The binder covered a stretch of β-strands and connecting loops on a pectinesterase from Rossellomorea marisflavi. This surface offered exposed backbone for strand pairing, a hydrophobic patch and several charged side chains.

The target sequence, possibly a single domain of the enzyme: MSDQIQFTSYLEENLPKLGLGVPAVTTDTHKMYVGSNQGNLEIVNSENLQKVAGLTSSRVNIYVDSVGGSGSNDGSAARPFKTLQQAVDSIPKVINYDRFIFVKDGTYNEEVVVKSISGAAIYFQRMDGTVNADTPTGIVVKSMTFYDISGLCRIDHFEFMGEPEKTSASIRFSRTQ

The starting design, a 75-residue minibinder: MKLEIRGRLIFRFGDSTVTIEPVNDDDDDDDDKVKLKATVTTNDPDAEEKAREILEELAEYSAADVSEEEVKVKK

Computed backbone of the complex, before any changes:
Amino acid sequence: MSDQIQFTSYLEENLPKLGLGVPAVTTDTHKMYVGSNQGNLEIVNSENLQKVAGLTSSRVNIYVDSVGGSGSNDGSAARPFKTLQQAVDSIPKVINYDRFIFVKDGTYNEEVVVKSISGAAIYFQRMDGTVNADTPTGIVVKSMTFYDISGLCRIDHFEFMGEPEKTSASIRFSRTQ
Amino acid sequence: MKLEIRGRLIFRFGDSTVTIEPVNDDDDDDDDKVKLKATVTTNDPDAEEKAREILEELAEYSAADVSEEEVKVKK
């Protein structure tokens, strides 16, 4: 005969100071706690931690195609994003594994902003492969801005279609570390 | 932040084009450094200064040495 173990449950507002090592769950906020000398400690599972921090268990591959992609797609190989900004916007503010943004050759008519991302690297990688030196570009954008980025970024065969009088606007970096 | 440059980057402005590419130079024993080459195709004498600004900005964030600049005049 086996018995089940059931943790005592509370509404969050009714959660008492738990005895040392005593577990409890909350029925309204769906959290787990254990009592300690420093008060109740919340036990965070890996799924909740990933949601809060945007952490993953491996590198993330993101696919972009200006012709075959869609704004409603999820950025997978089978359902690529349509824009580079969609791919960038899908990246959490803190990343623990590299992001590879595979970009199919094309014109993206975007001023891409890569903003406020810390941690692992972000690679913009040409999907259609490197061709000989006579191939001038594969990936055309208006500009790229990197603002408040802590890690490594890679760019690969990008062409920047700047305004006639604003060369410095084609690529920008934040220098205010 | 560190920028890694793979393959050619092209910057177009007006009638001018600046091409930035990483180069490998085995003549120098310091193989740990990335070197950048800039090629300017222009009829505008101000384009050389703009190309230098682009190259210096990229070199700063890529920790690269500027290996050479080449200005080509095109019609």

The binder's first two strands hydrogen-bonded to the target backbone between Cys153 and Gly162. Binder residues Met1, Leu3, Leu9 and Phe11, joined by Leu58 and Tyr61 from the first helix, covered the hydrophobic patch, which included target Ile155, Phe160, Ile171 and Phe173. Throughout, residues numbered above 100 belong to the target, and all others to the binder.

All structures and outcomes here were computed, so each verdict reflects a predicted interface and no measurement of affinity. Each mutant was made from, and compared with, the best design so far, called the template.

## Mutant 1: positions 4, 7, 11 and 60

With Glu4 to Thr, Gly7 to Asn, Phe11 to Tyr and Glu60 to Gly, computed binding went down sharply. Two salt bridges disappeared, from Glu4 in the first strand to target Arg154 and from Glu60 in the helix to Arg175. Tyr11 kept the phenylalanine's partners, and Asn7 added hydrogen bonds to Asp156 and His157. The lost charge pairs may have outweighed those gains, although a hydroxyl in the hydrophobic patch could also have been costly.

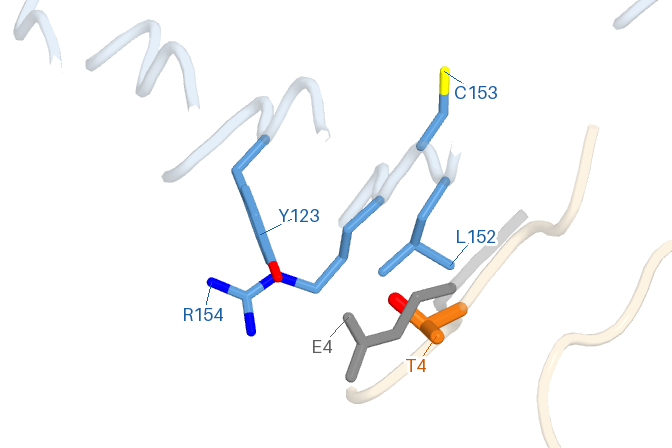
Glu4 to Thr beside target Leu152 and Arg154, with the old side chain gray, the new one orange and target residues blue. Each close-up shows one of several predicted models, with close polar atoms joined by dashes; only those that persist from model to model count as bonds in the text.

## Mutant 2: positions 2 and 4

Lys2 to Phe and Glu4 to Gln, both in the first strand, were predicted to be harmless. Phe2 lay against target Leu152, as the lysine had, and added a backbone hydrogen bond to Gly151. Gln4 still touched Arg154 but formed no salt bridge, so that bridge appeared dispensable here, perhaps offset by new backbone bonds. The template was kept.

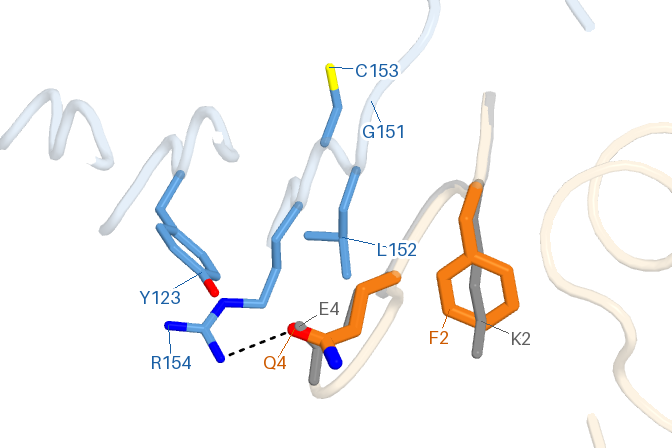
Glu4 to Gln and Lys2 to Phe, with target Gly151, Leu152 and Arg154.

## Mutant 3: positions 2 and 10

Lys2 to Val and Ile10 to Val left computed binding about level, and neither was carried forward. Val2 traded contact with target Leu152 for a backbone bond to Gly151. In the second strand, Val10 preserved the contacts with Thr137 and Glu159 and the backbone pairing, suggesting that isoleucine's extra carbon contributed little.

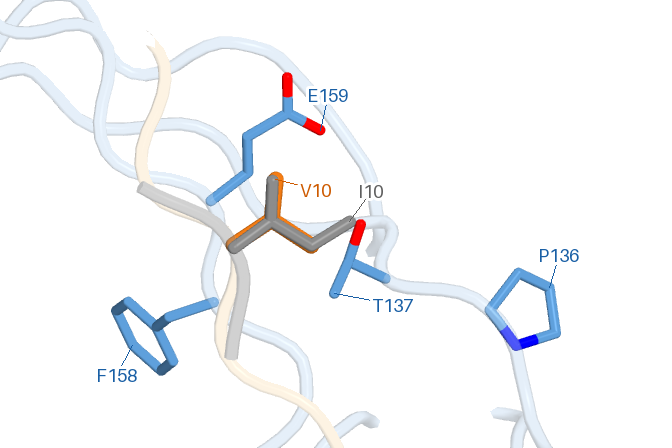
Ile10 to Val near target Thr137, Phe158 and Glu159.

## Mutant 4: positions 3, 12, 57 and 61

The mutant combining Leu3 to Tyr, Arg12 to Leu, Glu57 to Asp and Tyr61 to Lys ranked far worse. It could not be placed reliably on the target, leaving only the old contacts as evidence. Leu3, Glu57 and Tyr61 had all touched target Phe173, while Arg12 had formed a salt bridge with Glu159. Disturbing the packing around Phe173 while removing that bridge was probably too much.

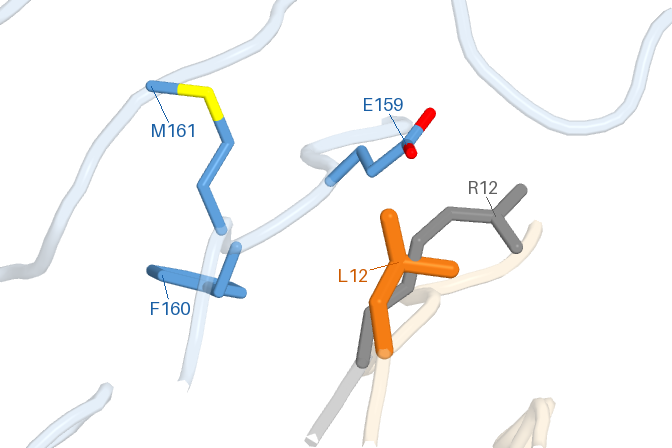
Arg12 to Leu beside target Glu159, Phe160 and Met161.

## Mutant 5: positions 9 and 58

Leu9 to Met and Leu58 to Gln were predicted to weaken binding greatly, and no dependable complex emerged. Leu9 had rested on target Ile155 and Phe158, and Leu58 on Ile171 and Phe173. A polar amide would suit that greasy surface poorly, making Gln58 the likelier cause, but the more flexible methionine was not tested separately.

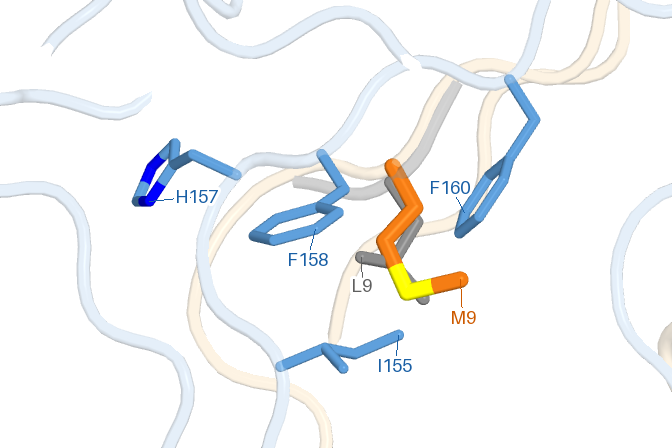
Leu9 to Met among target Ile155, Phe158 and Phe160.

## Mutant 6: positions 4 and 7

After Glu4 to Asp and Gly7 to Glu, the modelled interaction was essentially unchanged, and the template stayed. The shorter acid still formed the salt bridge with target Arg154. Glu7 settled against Asp156 and His157, which glycine had only grazed, but Leu3 lost contact with Phe173, so small gains and losses may have cancelled.

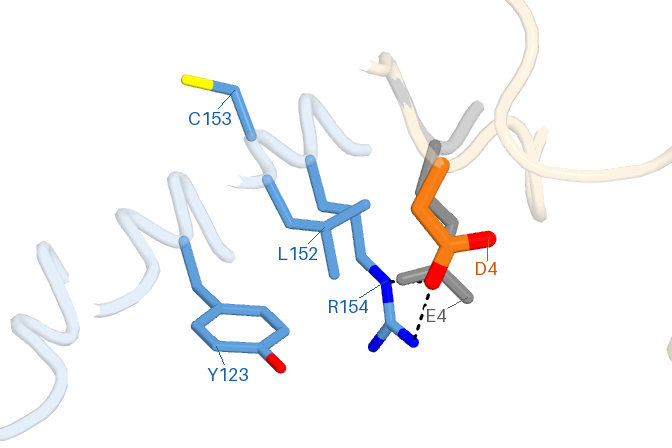
Glu4 to Asp next to target Leu152, Cys153 and Arg154.

## Mutant 7: positions 3, 6, 11 and 57

Together, Leu3 to Ile, Arg6 to Ala, Phe11 to Tyr and Glu57 to Phe were predicted to be harmful. Ile3 and Tyr11 retained their predecessors' neighbours, and Phe57 extended its contacts from target Phe173 to Ile171 and Arg172. Ala6 lacked the backbone bond to His157, and Lys2 came away from Leu152. These modest losses did not clearly explain the decline.

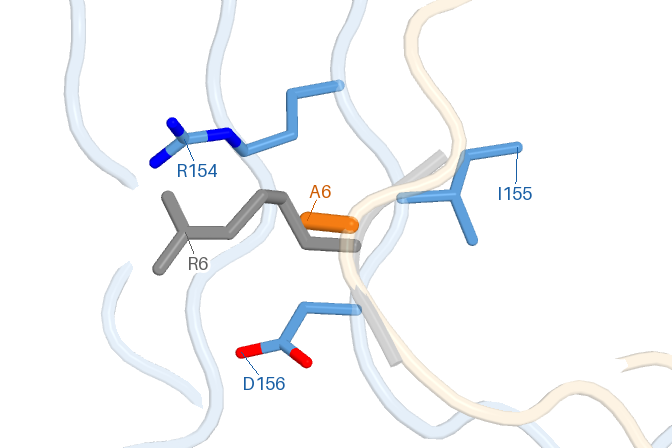
Arg6 to Ala with target Arg154, Ile155 and Asp156.

## Mutant 8: positions 1, 7, 14 and 50

Met1 to Arg, Gly7 to Ala, Gly14 to Glu and Lys50 to Pro made the modelled interaction weaker. Met1 had nestled among target Phe146, Ile149, Cys153 and Phe173, whereas the charged arginine found no stable partner. Pro50 gave up the contact with Thr167 and may have strained the helix. New loop contacts, from Ala7 to Asp156 and His157 and from Glu14 to Pro164, apparently did not compensate.

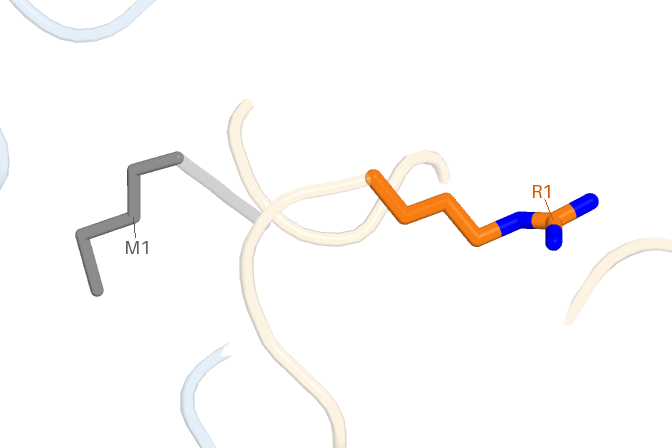
Met1 to Arg, with the old binder laid onto the new pose and no target residue near enough to draw.

## Mutant 9: positions 1 and 3

Met1 to Tyr with Leu3 to Glu sent computed binding far down, leaving the binder's position uncertain. Both original side chains had lain against target Cys153 and Phe173. Burying a carboxylate there would carry a high cost in lost hydration, and the rigid tyrosine may also have fitted less well than methionine.

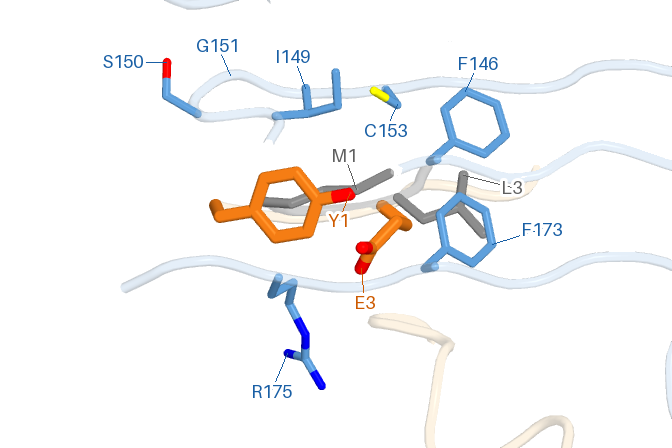
Met1 to Tyr and Leu3 to Glu, with target Phe146, Ile149, Cys153 and Phe173.

## Mutant 10: positions 11, 12, 57 and 58

Phe11 to Tyr, Arg12 to Ala, Glu57 to His and Leu58 to Ser gave a mutant that ranked much worse and had no trustworthy placement. Alanine could not replace the salt bridge from Arg12 to target Glu159, and a small, polar serine was unlikely to cover Ile171 and Phe173 as Leu58 had. Tyr11 again accompanied a decline, though its own share remained unknown.

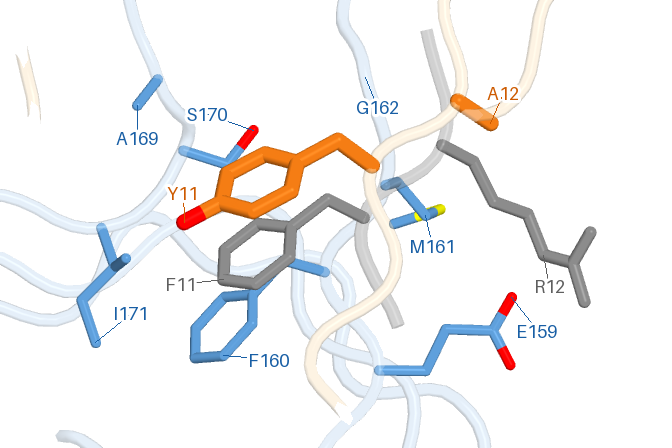
Arg12 to Ala and Phe11 to Tyr near target Glu159, Phe160 and Ile171.

## Mutant 11: positions 3 and 6

Leu3 to Asp and Arg6 to Met were predicted to be very harmful, and the model settled on no reliable arrangement. Leu3 had contacted target Cys153, Ile155 and Phe173, none of which could balance a negative charge. That mismatch seemed a likelier cause than replacing Arg6, which had lain over Arg154 and Asp156.

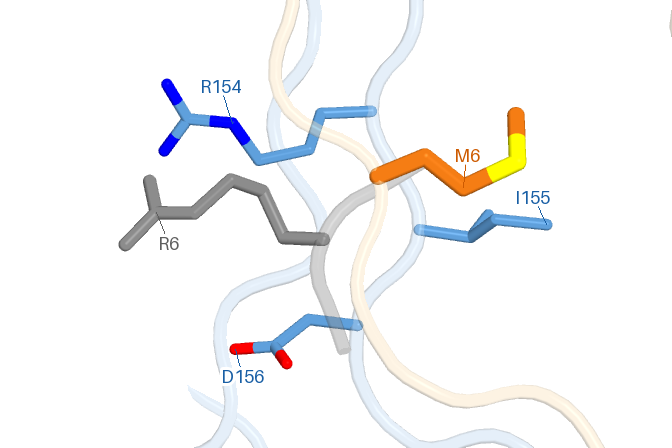
Arg6 to Met beside target Arg154 and Asp156, with the mutant laid onto the template's pose.

## Mutant 12: positions 3, 4, 12 and 57

With Leu3 to Asn, Glu4 to Asp, Arg12 to Lys and Glu57 to Asp, the modelled interaction got much weaker, and the new contacts could not be assigned. The last three substitutions conserved charge, and Asp4 had been tolerated in mutant 6. Suspicion therefore fell on Asn3, implying that even an uncharged polar group was unwelcome against target Ile155 and Phe173.

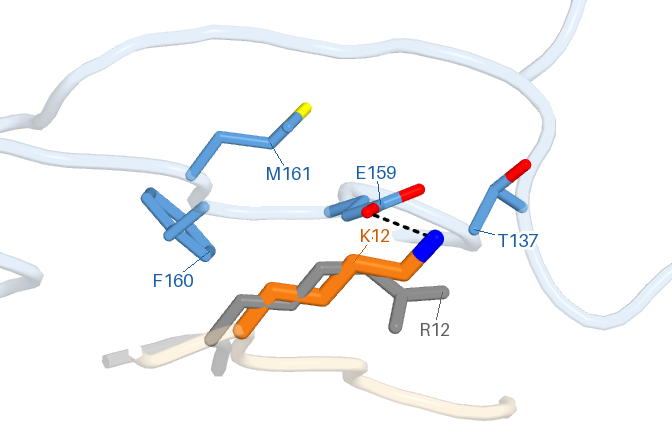
Arg12 to Lys with target Thr137, Glu159 and Met161.

## Mutant 13: positions 4 and 6

Glu4 to Asp and Arg6 to Glu were predicted to strengthen binding, and this mutant became the template. Arg6 had held a positive charge close to target Arg154. Glu6 removed that apparent repulsion and kept the backbone bonds to Ile155 and His157, without forming a salt bridge itself. Asp4 maintained its bridge to Arg154, and Leu3 gained contact with Phe146.

Since Asp4 had brought no gain in mutant 6, the charge reversal was the more plausible contributor, though it was not isolated. Ala6 and Met6 had also removed the positive charge, but accompanying substitutions may have masked any benefit.

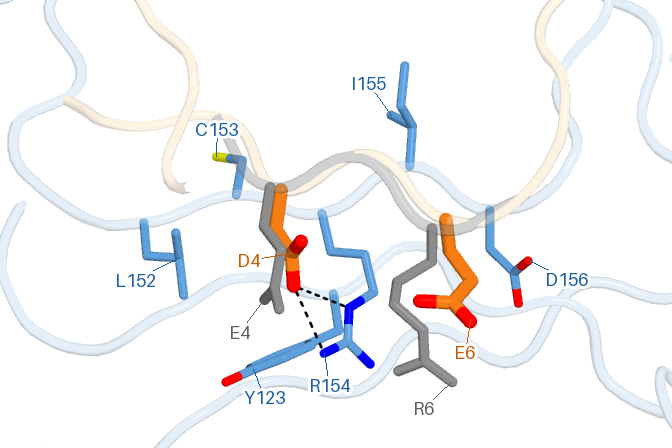
Arg6 to Glu and Glu4 to Asp alongside target Arg154, Ile155 and Asp156.

## Mutant 14: positions 4, 8, 10 and 41

With Asp4 to Glu, Arg8 to Lys, Ile10 to Val and Thr41 to Val, computed binding went up, and all four passed into the template. The restored Glu4 kept the salt bridge to target Arg154, and Val10 matched the isoleucine's contacts. In the loop, Arg8 had leaned on Pro136, which Lys8 only brushed. Position 41, in the fourth strand, had no lasting target contact before or after. The contacts did not account for the improvement.

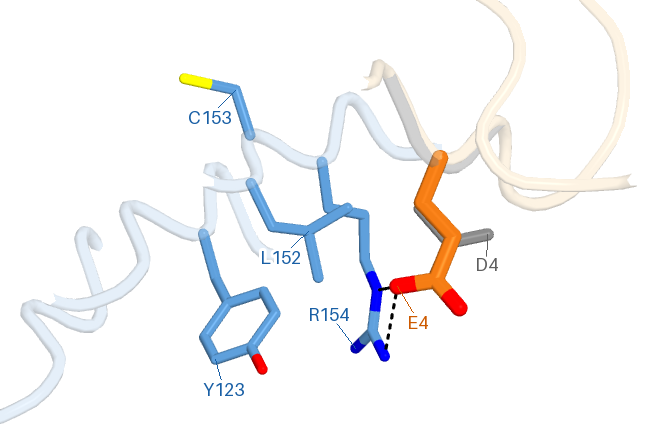
Asp4 to Glu near target Tyr123, Leu152 and Arg154.

## Mutant 15: positions 4, 7, 50 and 63

Glu4 to Lys, Gly7 to Asp, Lys50 to Ser and Ala63 to Lys were predicted to weaken binding severely. Lys4 replaced the acidic partner of target Arg154 with a like charge. Glu6 took up a salt bridge with that arginine but lost its backbone bond to Ile155, and Leu3 lost contact with Cys153. Asp7 gained hydrogen bonds to Asp156 and His157, while positions 50 and 63 remained peripheral. Because neutral Gln4 had been tolerated, the positive charge and disturbed strand pairing probably mattered more than the missing bridge.

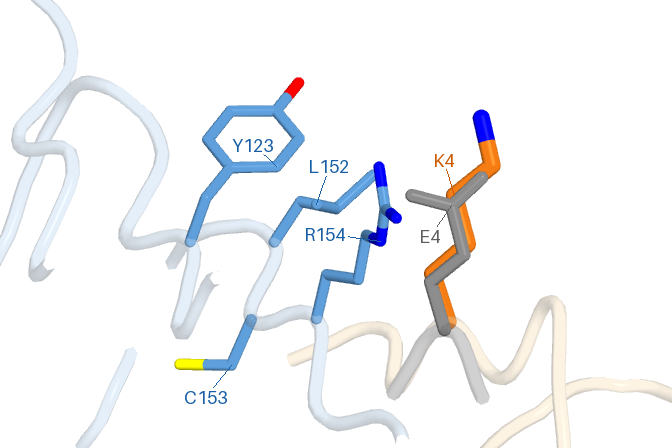
Glu4 to Lys beside target Leu152, Cys153 and Arg154.

## The final design and the target's preferences

Mutant 14 was the best overall and ranked far better than the start, with a confidently predicted interface. Its net substitutions were Arg6 to Glu, Arg8 to Lys, Ile10 to Val and Thr41 to Val.

Its sequence: MKLEIEGKLVFRFGDSTVTIEPVNDDDDDDDDKVKLKATVVTNDPDAEEKAREILEELAEYSAADVSEEEVKVKK

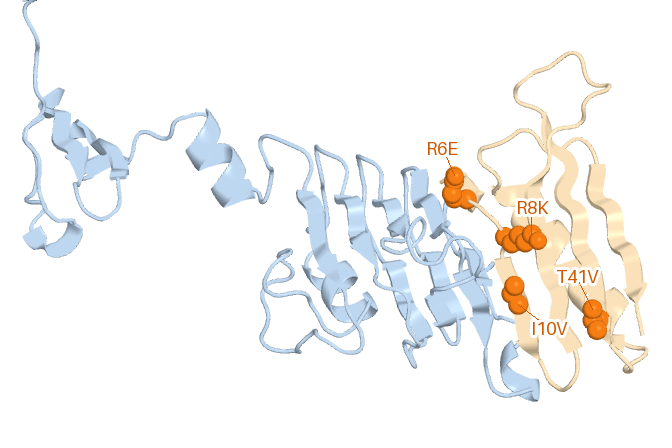
The whole final complex, with the target pale blue, the binder pale orange and side chains that differ from the start as orange spheres.

The predictions favored backbone pairing through binder positions 2, 4, 6, 10 and 12, supported by hydrophobic side chains at Met1, Leu3, Leu9, Phe11, Leu58 and Tyr61. They also favored acids at positions 4 and 6, near target Arg154, and keeping Arg12 opposite Glu159. Position 2 accepted Phe or Val, position 4 also accepted Gln, and position 10 took either Ile or Val.

No substitution was tested alone, so these preferences remained inferences. The clearest warning concerned Leu3 and Leu58, since every mutant with a polar or charged group at either position lost its reliable placement. The predictions also argued, less firmly, against tyrosine at position 11 and against positive charge at positions 1, 4 and 6.